Side-chain swaps in a minibinder against the Deinococcus addiction module toxin RelE

This site on the Deinococcus toxin RelE poses a mixed chemical problem: a binder must cover nonpolar helical side chains while accommodating the polar backbone of a strand and several charged residues nearby. All structures and outcomes described here were computed, and none was measured in an experiment.

Target sequence: MPDLVYTRHPERLQKRHTRIIETLIAMNSAGYKDCVTECIRMCKDLRANGRQSQFVKPLKYFPGAWELKPNIRGGLKGGARVYFIWLSDGRPLLVSAEYKQNGADADDDLLDELVEIAEAVKKGVLTP

Starting 70-residue binder: DDSDYYLLGGNKIVVDGKIFKVDEDGNVDTDKVVKVAKSSKDPEFVKQSVIFQLLILDVSPKEFIKKFDQ

Computed backbone of the complex, before any changes:
């Protein structure tokens, strides 16, 4: 069974950490509670099903980067995104989450972080 | 090194750098989890981290929330 991986609060670590918890907290504080609920539901599915999860999609322009994207269209749930990468041992590393409005691009800072972590994993600097 | 903690499979959660086992019935030492979370540098962040980890493990966070808020 695949298991989820994430690191501690990024402000305390500075290196090889993710903002998954911080971004979920920010979304919840912004009133996007249904979006957070959907992100959690997709994470449960990813934990249970791994690569077979119905929500797993590769990011088109960023090799090695992945997202969880709901099948729901529109609304707070339809805009839920969880960004992750596959570690070398096959476990998914959760990186961040966001509420993405229809037609909007993904947040540039979140994507930059995702690509940096994906590169660190590929180079073997970040290992399980 | 406690700087690289993550949600572990096999029924574990990470609370301010400490690992707590969650048994087969979904039980965790809630009193110790609350104590560690409240003693952290950022208790509200650790609180939310625990809630999200429990939710992902299909464990109700209600007992933890109740005791944390006491």
């Amino acid at each position: 069974m695949p298991d989820l991986v994430y690191t501690r609060h990024p402000e305390r670590l500075q290196k090889r950490h993710t903002r998954i918890i911080e971004t979920l907290i920010a979304m919840n504080s912004a009133g996007y509670k249904d979006c957070v609920t959907e992100c959690i539901r997709m994470c449960k599915d990813l934990r249970a099903n791994g690569r077979q999860s119905q929500f797993v999609k590769p990011l088109k322009y960023f090799p090695g980067a992945w997202e969880l994207k709901p099948n729901i269209r529109g609304g707070l749930k339809g805009g839920a995104r969880v960004y992750f990468i596959w570690l070398s041992d096959g476990r998914p590393l959760l990186v961040s989450a966001e509420y993405k409005q229809n037609g909007a691009d993904a947040d540039d800072d979140l994507l930059d972080e995702l690509v940096e972590i994906a590169e660190a994993v590929k180079k073997g600097v970040l290992t399980p | 090194d406690d700087s690289d903690y993550y949600l572990l499979g096999g029924n574990k959660i990470v609370v301010d750098g400490k690992i707590f086992k969650v048994d087969e019935d979904g039980n965790v030492d809630t009193d110790k989890v609350v104590k560690v979370a409240k003693s952290s540098k950022d208790p509200e962040f650790v609180k939310q981290s625990v809630i999200f980890q429990l939710l992902i493990l299909d464990v109700s966070p209600k007992e933890f929330i109740k005791k944390f808020d006491q």

Each design was made from, and compared with, the best one so far, termed the working design. Residues belong to the binder unless assigned to the target.

The p.Asp58Gly swap removed a loop carboxylate that formed a salt bridge with target Lys44. Its predicted effect on binding was neutral, and the starting design was retained. Gly58 only grazed the lysine, while new polar contacts appeared with target Asp3, Arg16 and Arg47. Either these compensated or the bridge had contributed little.

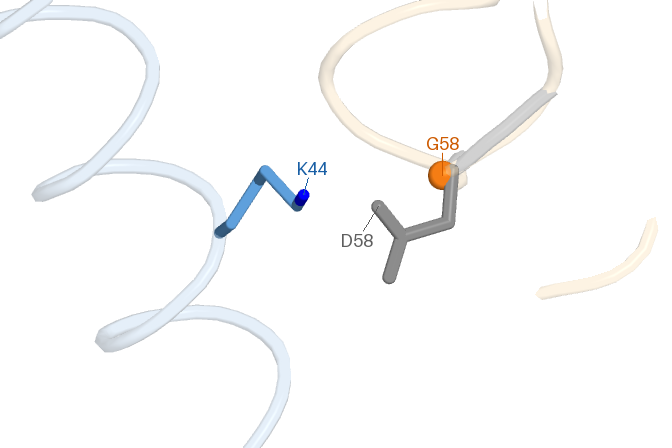
The p.Asp58Gly swap beside target Lys44, with the old side chain gray, the new residue orange and target residues blue. The close-ups each come from a single predicted structure, whose polar contacts are dashed; a bond that most other predictions lack is treated as absent in the text.

The p.Asp4Gly swap removed another loop carboxylate, paired with target Arg16. Modelled affinity improved, and this became the working design. Gly4 merely brushed target Lys15, so the benefit may have come from greater backbone freedom or the absence of a side chain.

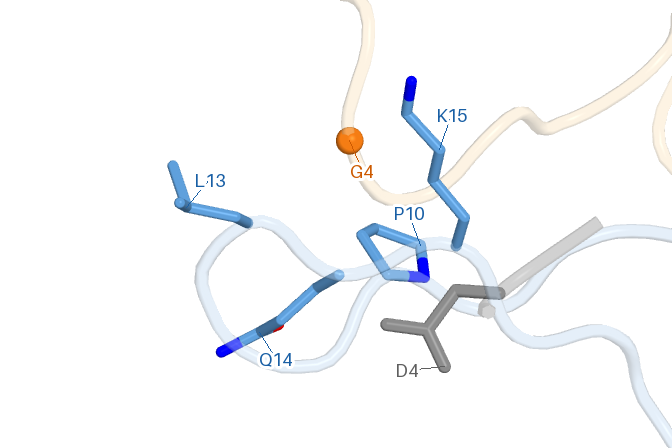
The p.Asp4Gly swap near target Pro10, Gln14 and Lys15, with the old binder overlaid on the new pose.

In p.Tyr5Val, valine replaced a loop ring resting on target Leu126. The predicted binding advantage went to the working design. The binder shifted, Val5 lightly touched target Tyr6 and Thr7, and new backbone hydrogen bonds came with lost contacts at target Ile25, Arg47 and Pro128. Valine branches at its beta carbon, next to the backbone, which may have constrained the loop.

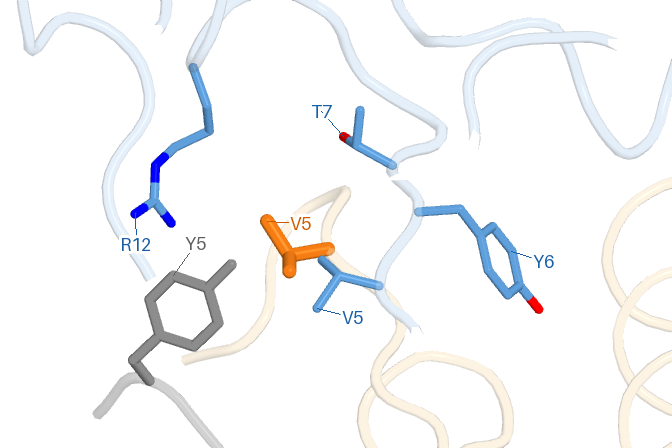
The p.Tyr5Val swap near target Tyr6 and Thr7, with the old binder overlaid on the new pose.

The p.Leu8Ala+p.Lys12Thr design changed two strand residues: Leu8 lay against target Thr7, and Lys12 made a backbone hydrogen bond to target Tyr6. The computed effect on binding was neutral, and neither swap was kept. Thr12 lost that bond, but Ala8 met target Tyr6 and Ile56 reached target Cys43, suggesting an even exchange.

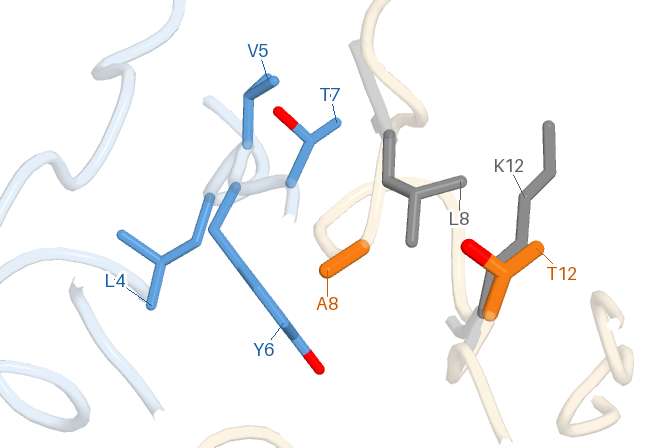
The p.Leu8Ala+p.Lys12Thr swaps beside target Leu4, Val5, Tyr6 and Thr7.

In the second helix, p.Gln48Asn+p.Ser49Arg altered a glutamine lying against target Ile25 and a serine skimming target Ile21 and Ile25. Predicted affinity fell far below that of the working design. The binder adopted a different pose, with Asn48 on target Ile25 and Arg49 on target Ile21. A bulky cation may have suited this nonpolar patch poorly, although the shortened amide could also have been responsible.

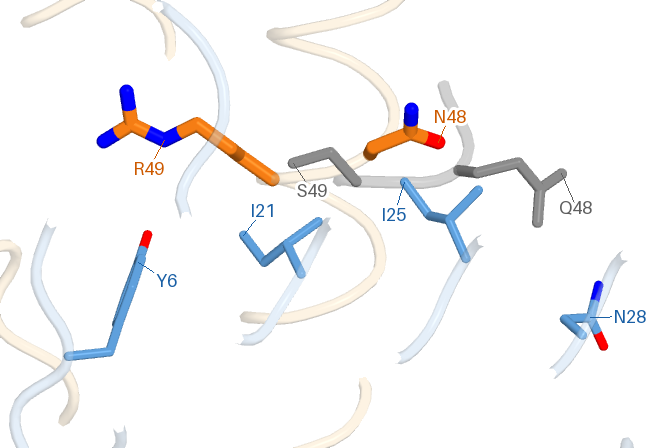
The p.Gln48Asn+p.Ser49Arg swaps near target Ile21, Ile25 and Asn28.

The p.Gly10Arg swap replaced a loop glycine with a backbone hydrogen bond to target Asp3. In modelled binding, the working design held the advantage. Arg10 formed a salt bridge with that aspartate, but the binder moved and lost hydrogen bonds to target Arg47 and packing against target Pro128. The new charge pair apparently did not repay the rearrangement.

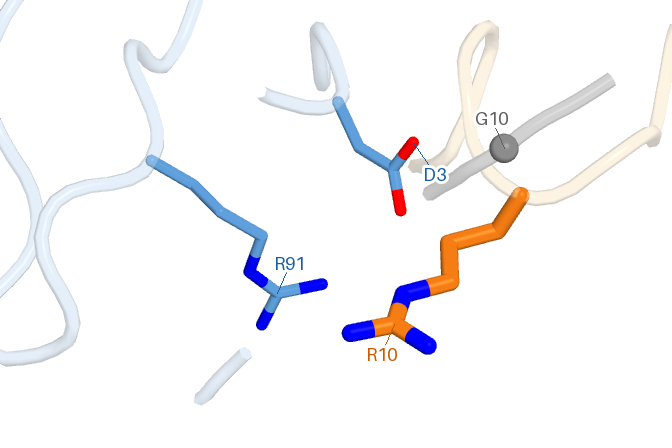
The p.Gly10Arg swap beside target Asp3 and Arg91.

The p.Leu8Val swap shortened the first-strand side chain that contacted target Thr7. Its predicted effect on binding was negative. In a shifted pose, Val8 only grazed target Asp3 and Leu4, and contacts with target Ile25, Arg47 and Pro128 were lost. Since alanine had been tolerated in a paired swap, beta branching seemed a likelier cause than reduced size.

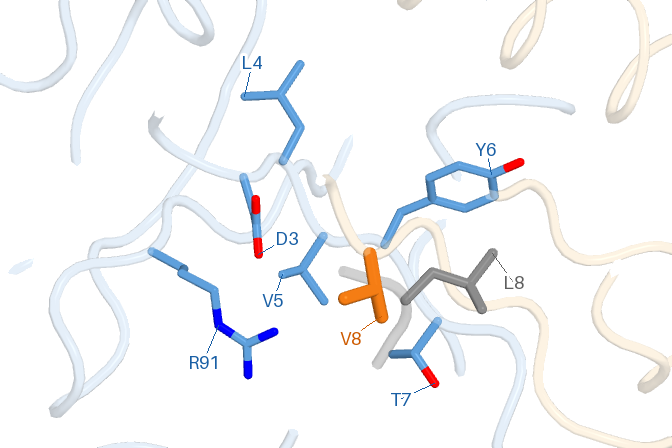
The p.Leu8Val swap near target Asp3, Leu4 and Thr7.

In p.Leu7Met+p.Asp58Gly, the strand leucine had nestled among target Val5, Leu87, Leu126 and Pro128, and the aspartate had paired with target Lys44. Computed affinity was on par with the working design, which was retained. The pose shifted and the salt bridge disappeared, while Met7 lay against target Val5, Leu87 and Arg91. A flexible nonpolar chain appeared to be an adequate substitute for leucine.

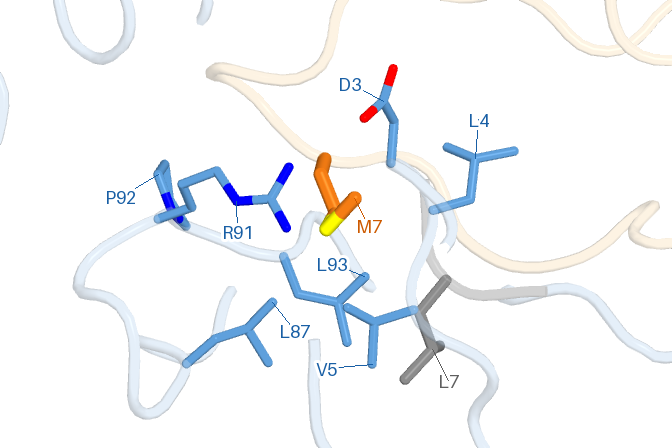
The p.Leu7Met swap near target Val5, Leu87 and Arg91, with the old binder overlaid on the new pose.

The p.Gly4Arg+p.Ile56Trp design enlarged two lightly engaged residues, Gly4 near target Lys15 and helical Ile56 near target Leu24, Ile40 and their neighbors. Predicted binding favored the working design. Trp56 packed widely, including against target Tyr6, Ile21, Leu24 and Ile40, whereas Arg4 scarcely reached target Arg8. The binder shifted and Leu7 left target Pro128. Either the large ring or the loss of glycine could have displaced it.

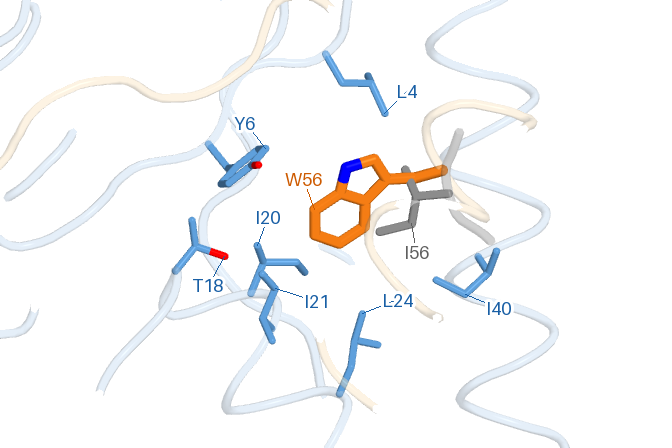
The p.Ile56Trp swap among target Tyr6, Ile21, Leu24 and Ile40.

The p.Tyr5Asp swap put a carboxylate in place of the ring on target Leu126. The modelled effect on binding was neutral, leaving the working design unchanged. Asp5 made glancing contacts with target Tyr6, Thr7, Gln14 and Arg16, and Leu7 left target Val5. The ring thus seemed dispensable, perhaps because aspartate sits comfortably in loops.

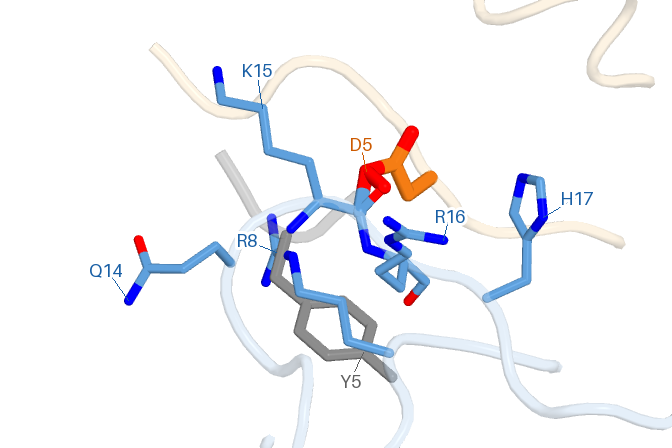
The p.Tyr5Asp swap near target Arg8, Gln14 and Arg16, with the old binder overlaid on the new pose.

The p.Leu7Arg+p.Gln48His design changed the leucine held by target Val5, Leu87, Leu126 and Pro128, and the glutamine on target Ile25. Predicted affinity declined sharply relative to the working design. His48 kept its partner in a shifted pose, but Arg7 sat close to target Arg91. Charge repulsion and lost nonpolar packing were plausible causes, though neither swap was tested alone.

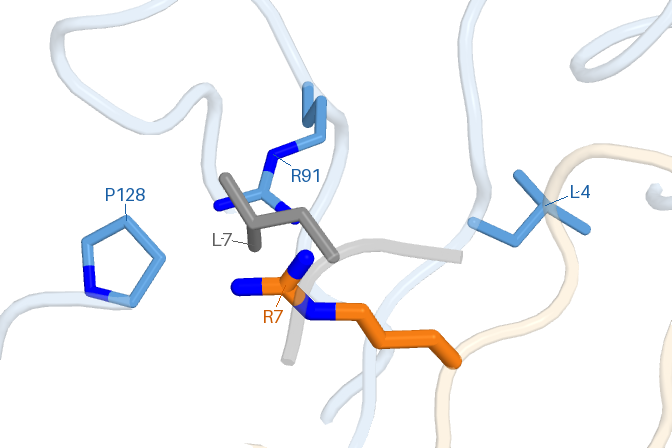
The p.Leu7Arg swap near target Leu4, Arg91 and Pro128, with the old binder overlaid on the new pose.

The p.Lys12Arg swap conserved the charge of a strand residue with a backbone hydrogen bond to target Tyr6. The comparison of computed binding was a tie, and lysine stayed. Arg12 had no persistent target contact, suggesting that the bond mattered little.

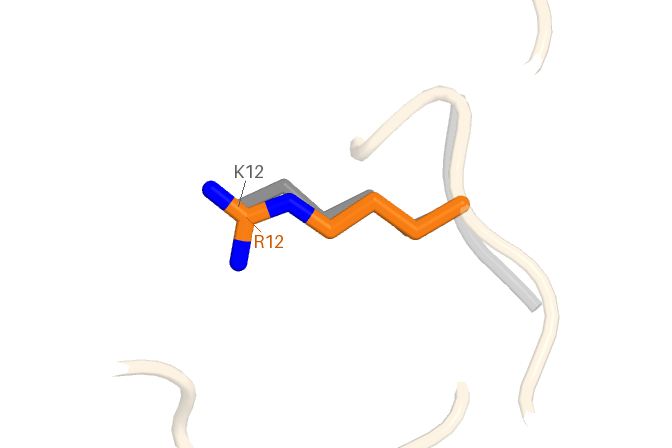
The p.Lys12Arg swap, with no target residue close enough to draw.

The p.Gly4Tyr swap added a ring where glycine had brushed target Lys15. Its predicted effect on binding was negative. Tyr4 settled against target Thr7 and Arg16, but the binder moved, separating Tyr5 from target Leu126 and Leu7 from target Val5 and Pro128. As with aspartate and arginine, the result was consistent with a preference for glycine here.

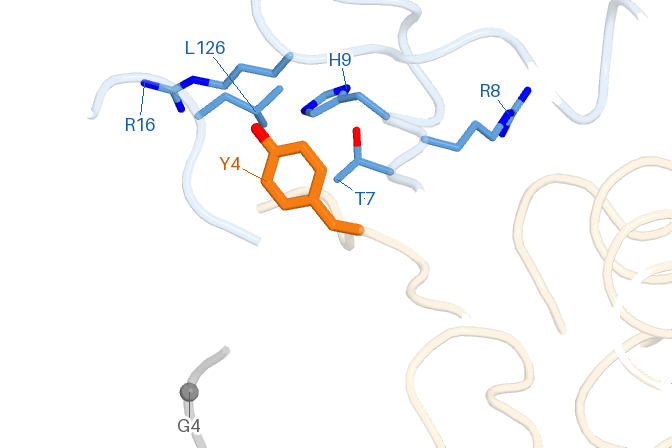
The p.Gly4Tyr swap near target Thr7, Arg16 and Leu126, with the old binder overlaid on the new pose.

The p.Gly17Lys swap altered a loop residue with no lasting target contact. Modelled affinity dropped below that of the working design. Lys17 hardly reached target Arg8, and the shifted binder lost contacts at target Ile21, Arg47 and Pro128. The lysine's own contact did not explain this; the loop may have needed glycine's flexibility.

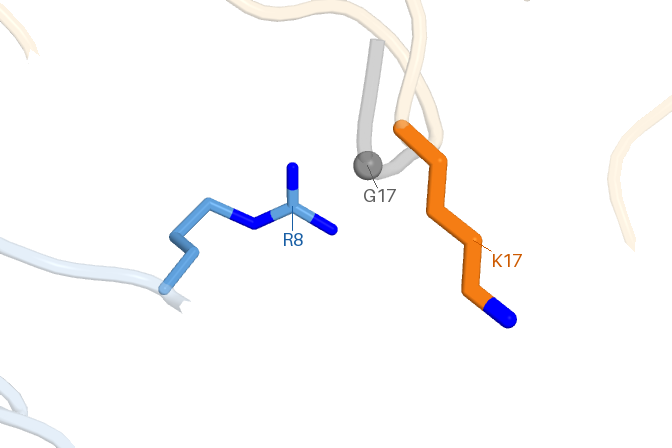
The p.Gly17Lys swap beside target Arg8.

In p.Leu8Thr, a small polar residue replaced the leucine against target Thr7. The advantage in predicted binding lay with the working design. The pose shifted, leaving Thr8 in faint contact with target Val5 and Tyr6. Threonine shares valine's shape, again implicating beta branching, even though such residues generally suit strands.

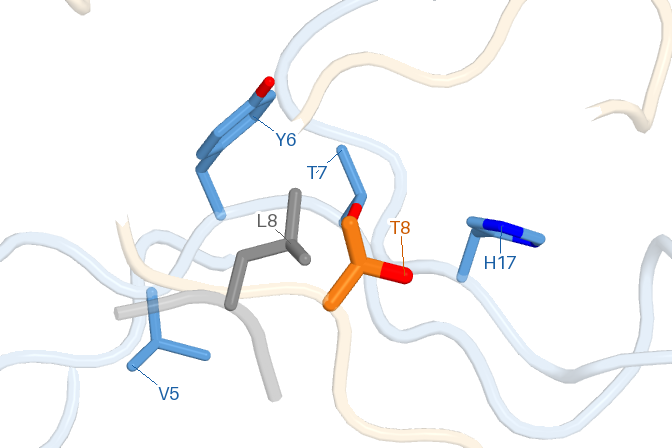
The p.Leu8Thr swap near target Val5, Tyr6 and Thr7.

The p.Tyr5Thr swap exchanged the ring on target Leu126 for a short hydroxyl-bearing chain. The computed effect on binding was negative. Thr5 skimmed target Tyr6 and Thr7, and the displaced binder lost contacts at target Ile21, Arg47 and Pro128. With aspartate tolerated and valine disfavored, branching fitted the results better than loss of the ring.

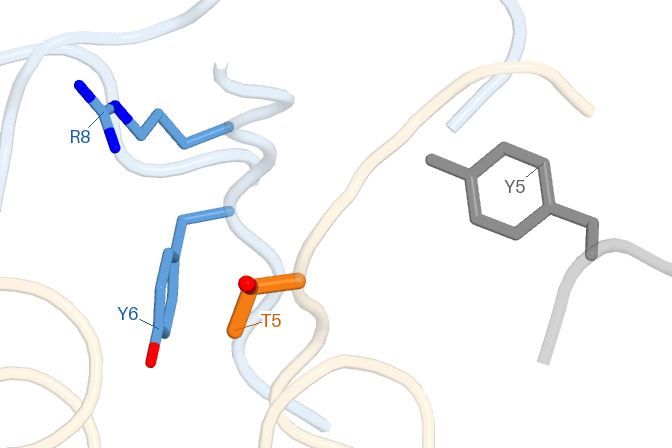
The p.Tyr5Thr swap near target Tyr6 and Arg8, with the old binder overlaid on the new pose.

The p.Phe45Tyr swap added a hydroxyl to a second-helix ring lying on target Glu22 and Ile25. Predicted affinity improved, and this became the working design. Tyr45 rested on target His17 and Ile25, and Ile56 closed onto target Ile40 and Cys43, although Gln53 released target Tyr6. The more polar ring may have suited the edge of the nonpolar patch and seated the helix better.

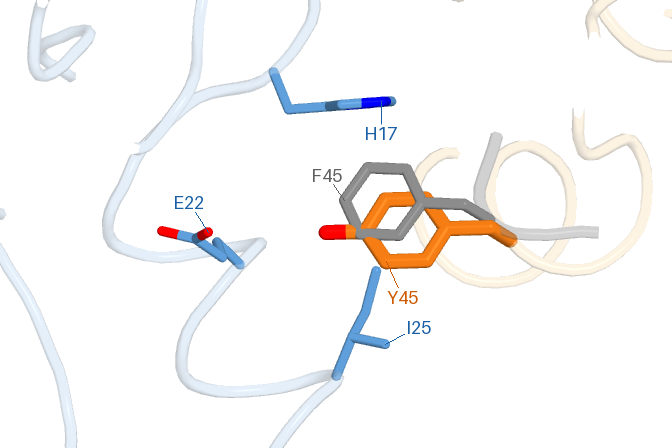
The p.Phe45Tyr swap beside target His17, Glu22 and Ile25.

The p.Tyr5Asp+p.Val14Leu design replaced a tyrosine that now contacted target Arg8, His9, Pro10, Ile117 and Leu126, and a second-strand valine on target Thr18. Modelled binding favored the variant, and both swaps were carried forward. Asp5 made a backbone hydrogen bond to target Arg8, Tyr6 took up target Leu126, and Leu14 spanned target Arg8, Arg16, His17 and Thr18. Leucine's longer reach may have helped, but aspartate had been tested alone only in an earlier background, so the credit could not be divided.

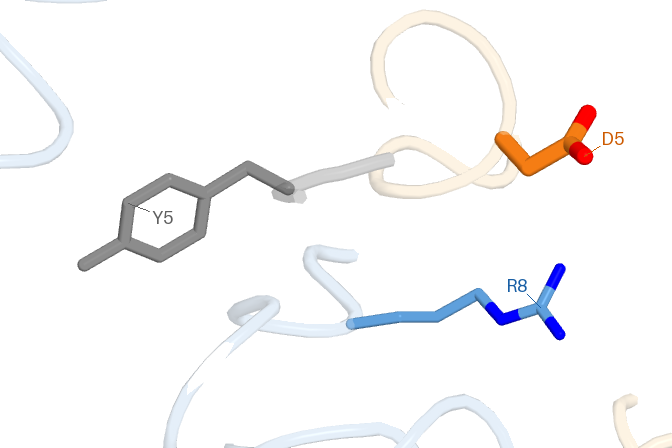
The p.Tyr5Asp swap beside target Arg8, with the old binder overlaid on the new pose.

The best design overall was p.Asp4Gly+p.Tyr5Asp+p.Val14Leu+p.Phe45Tyr. It had a confidently modelled interface and was predicted to bind far better than the starting design.

Its sequence: DDSGDYLLGGNKILVDGKIFKVDEDGNVDTDKVVKVAKSSKDPEYVKQSVIFQLLILDVSPKEFIKKFDQ

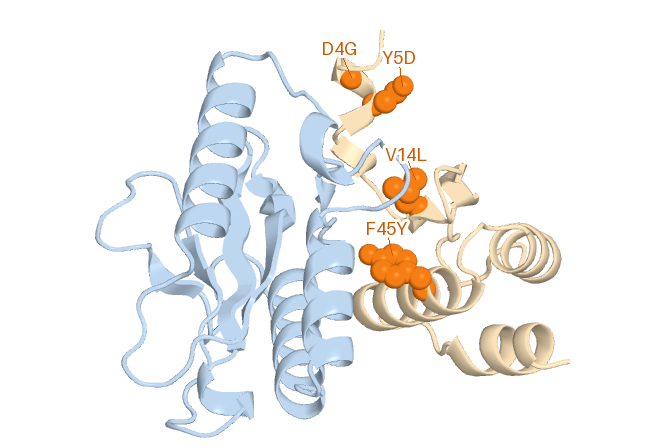
The whole final complex, with the target pale blue, the binder pale orange and side chains that differ from the start as orange spheres.

Taken together, the predictions favored a binder that combined backbone pairing with nonpolar packing. Tyr6, Leu8 and Gly17 paired with the backbones of target Arg8, Tyr6 and Arg16, respectively. Leu7 filled the space by target Leu93, Leu126 and Pro128, and Leu14 covered the target loop around His17. From the second helix, Tyr45, Gln48, Phe52, Gln53, Leu55 and Ile56 covered the target surface around Ile21, Ile25 and Ile40, although positions 52, 53 and 55 were never varied.

The preferred side chains were glycine at positions 4, 10 and 17, leucine or methionine at 7, and tyrosine at 45, with aspartate at 5 accompanying leucine at 14. The salt bridge from Asp58 appeared optional. The predictions argued against beta-branched residues at 5 and 8 and, with the uncertainty of paired swaps, against arginine at 7 or 49, tryptophan at 56 and replacement of Gln48. Added bulk or a new salt bridge was not favored when it came at the expense of contacts elsewhere in the interface.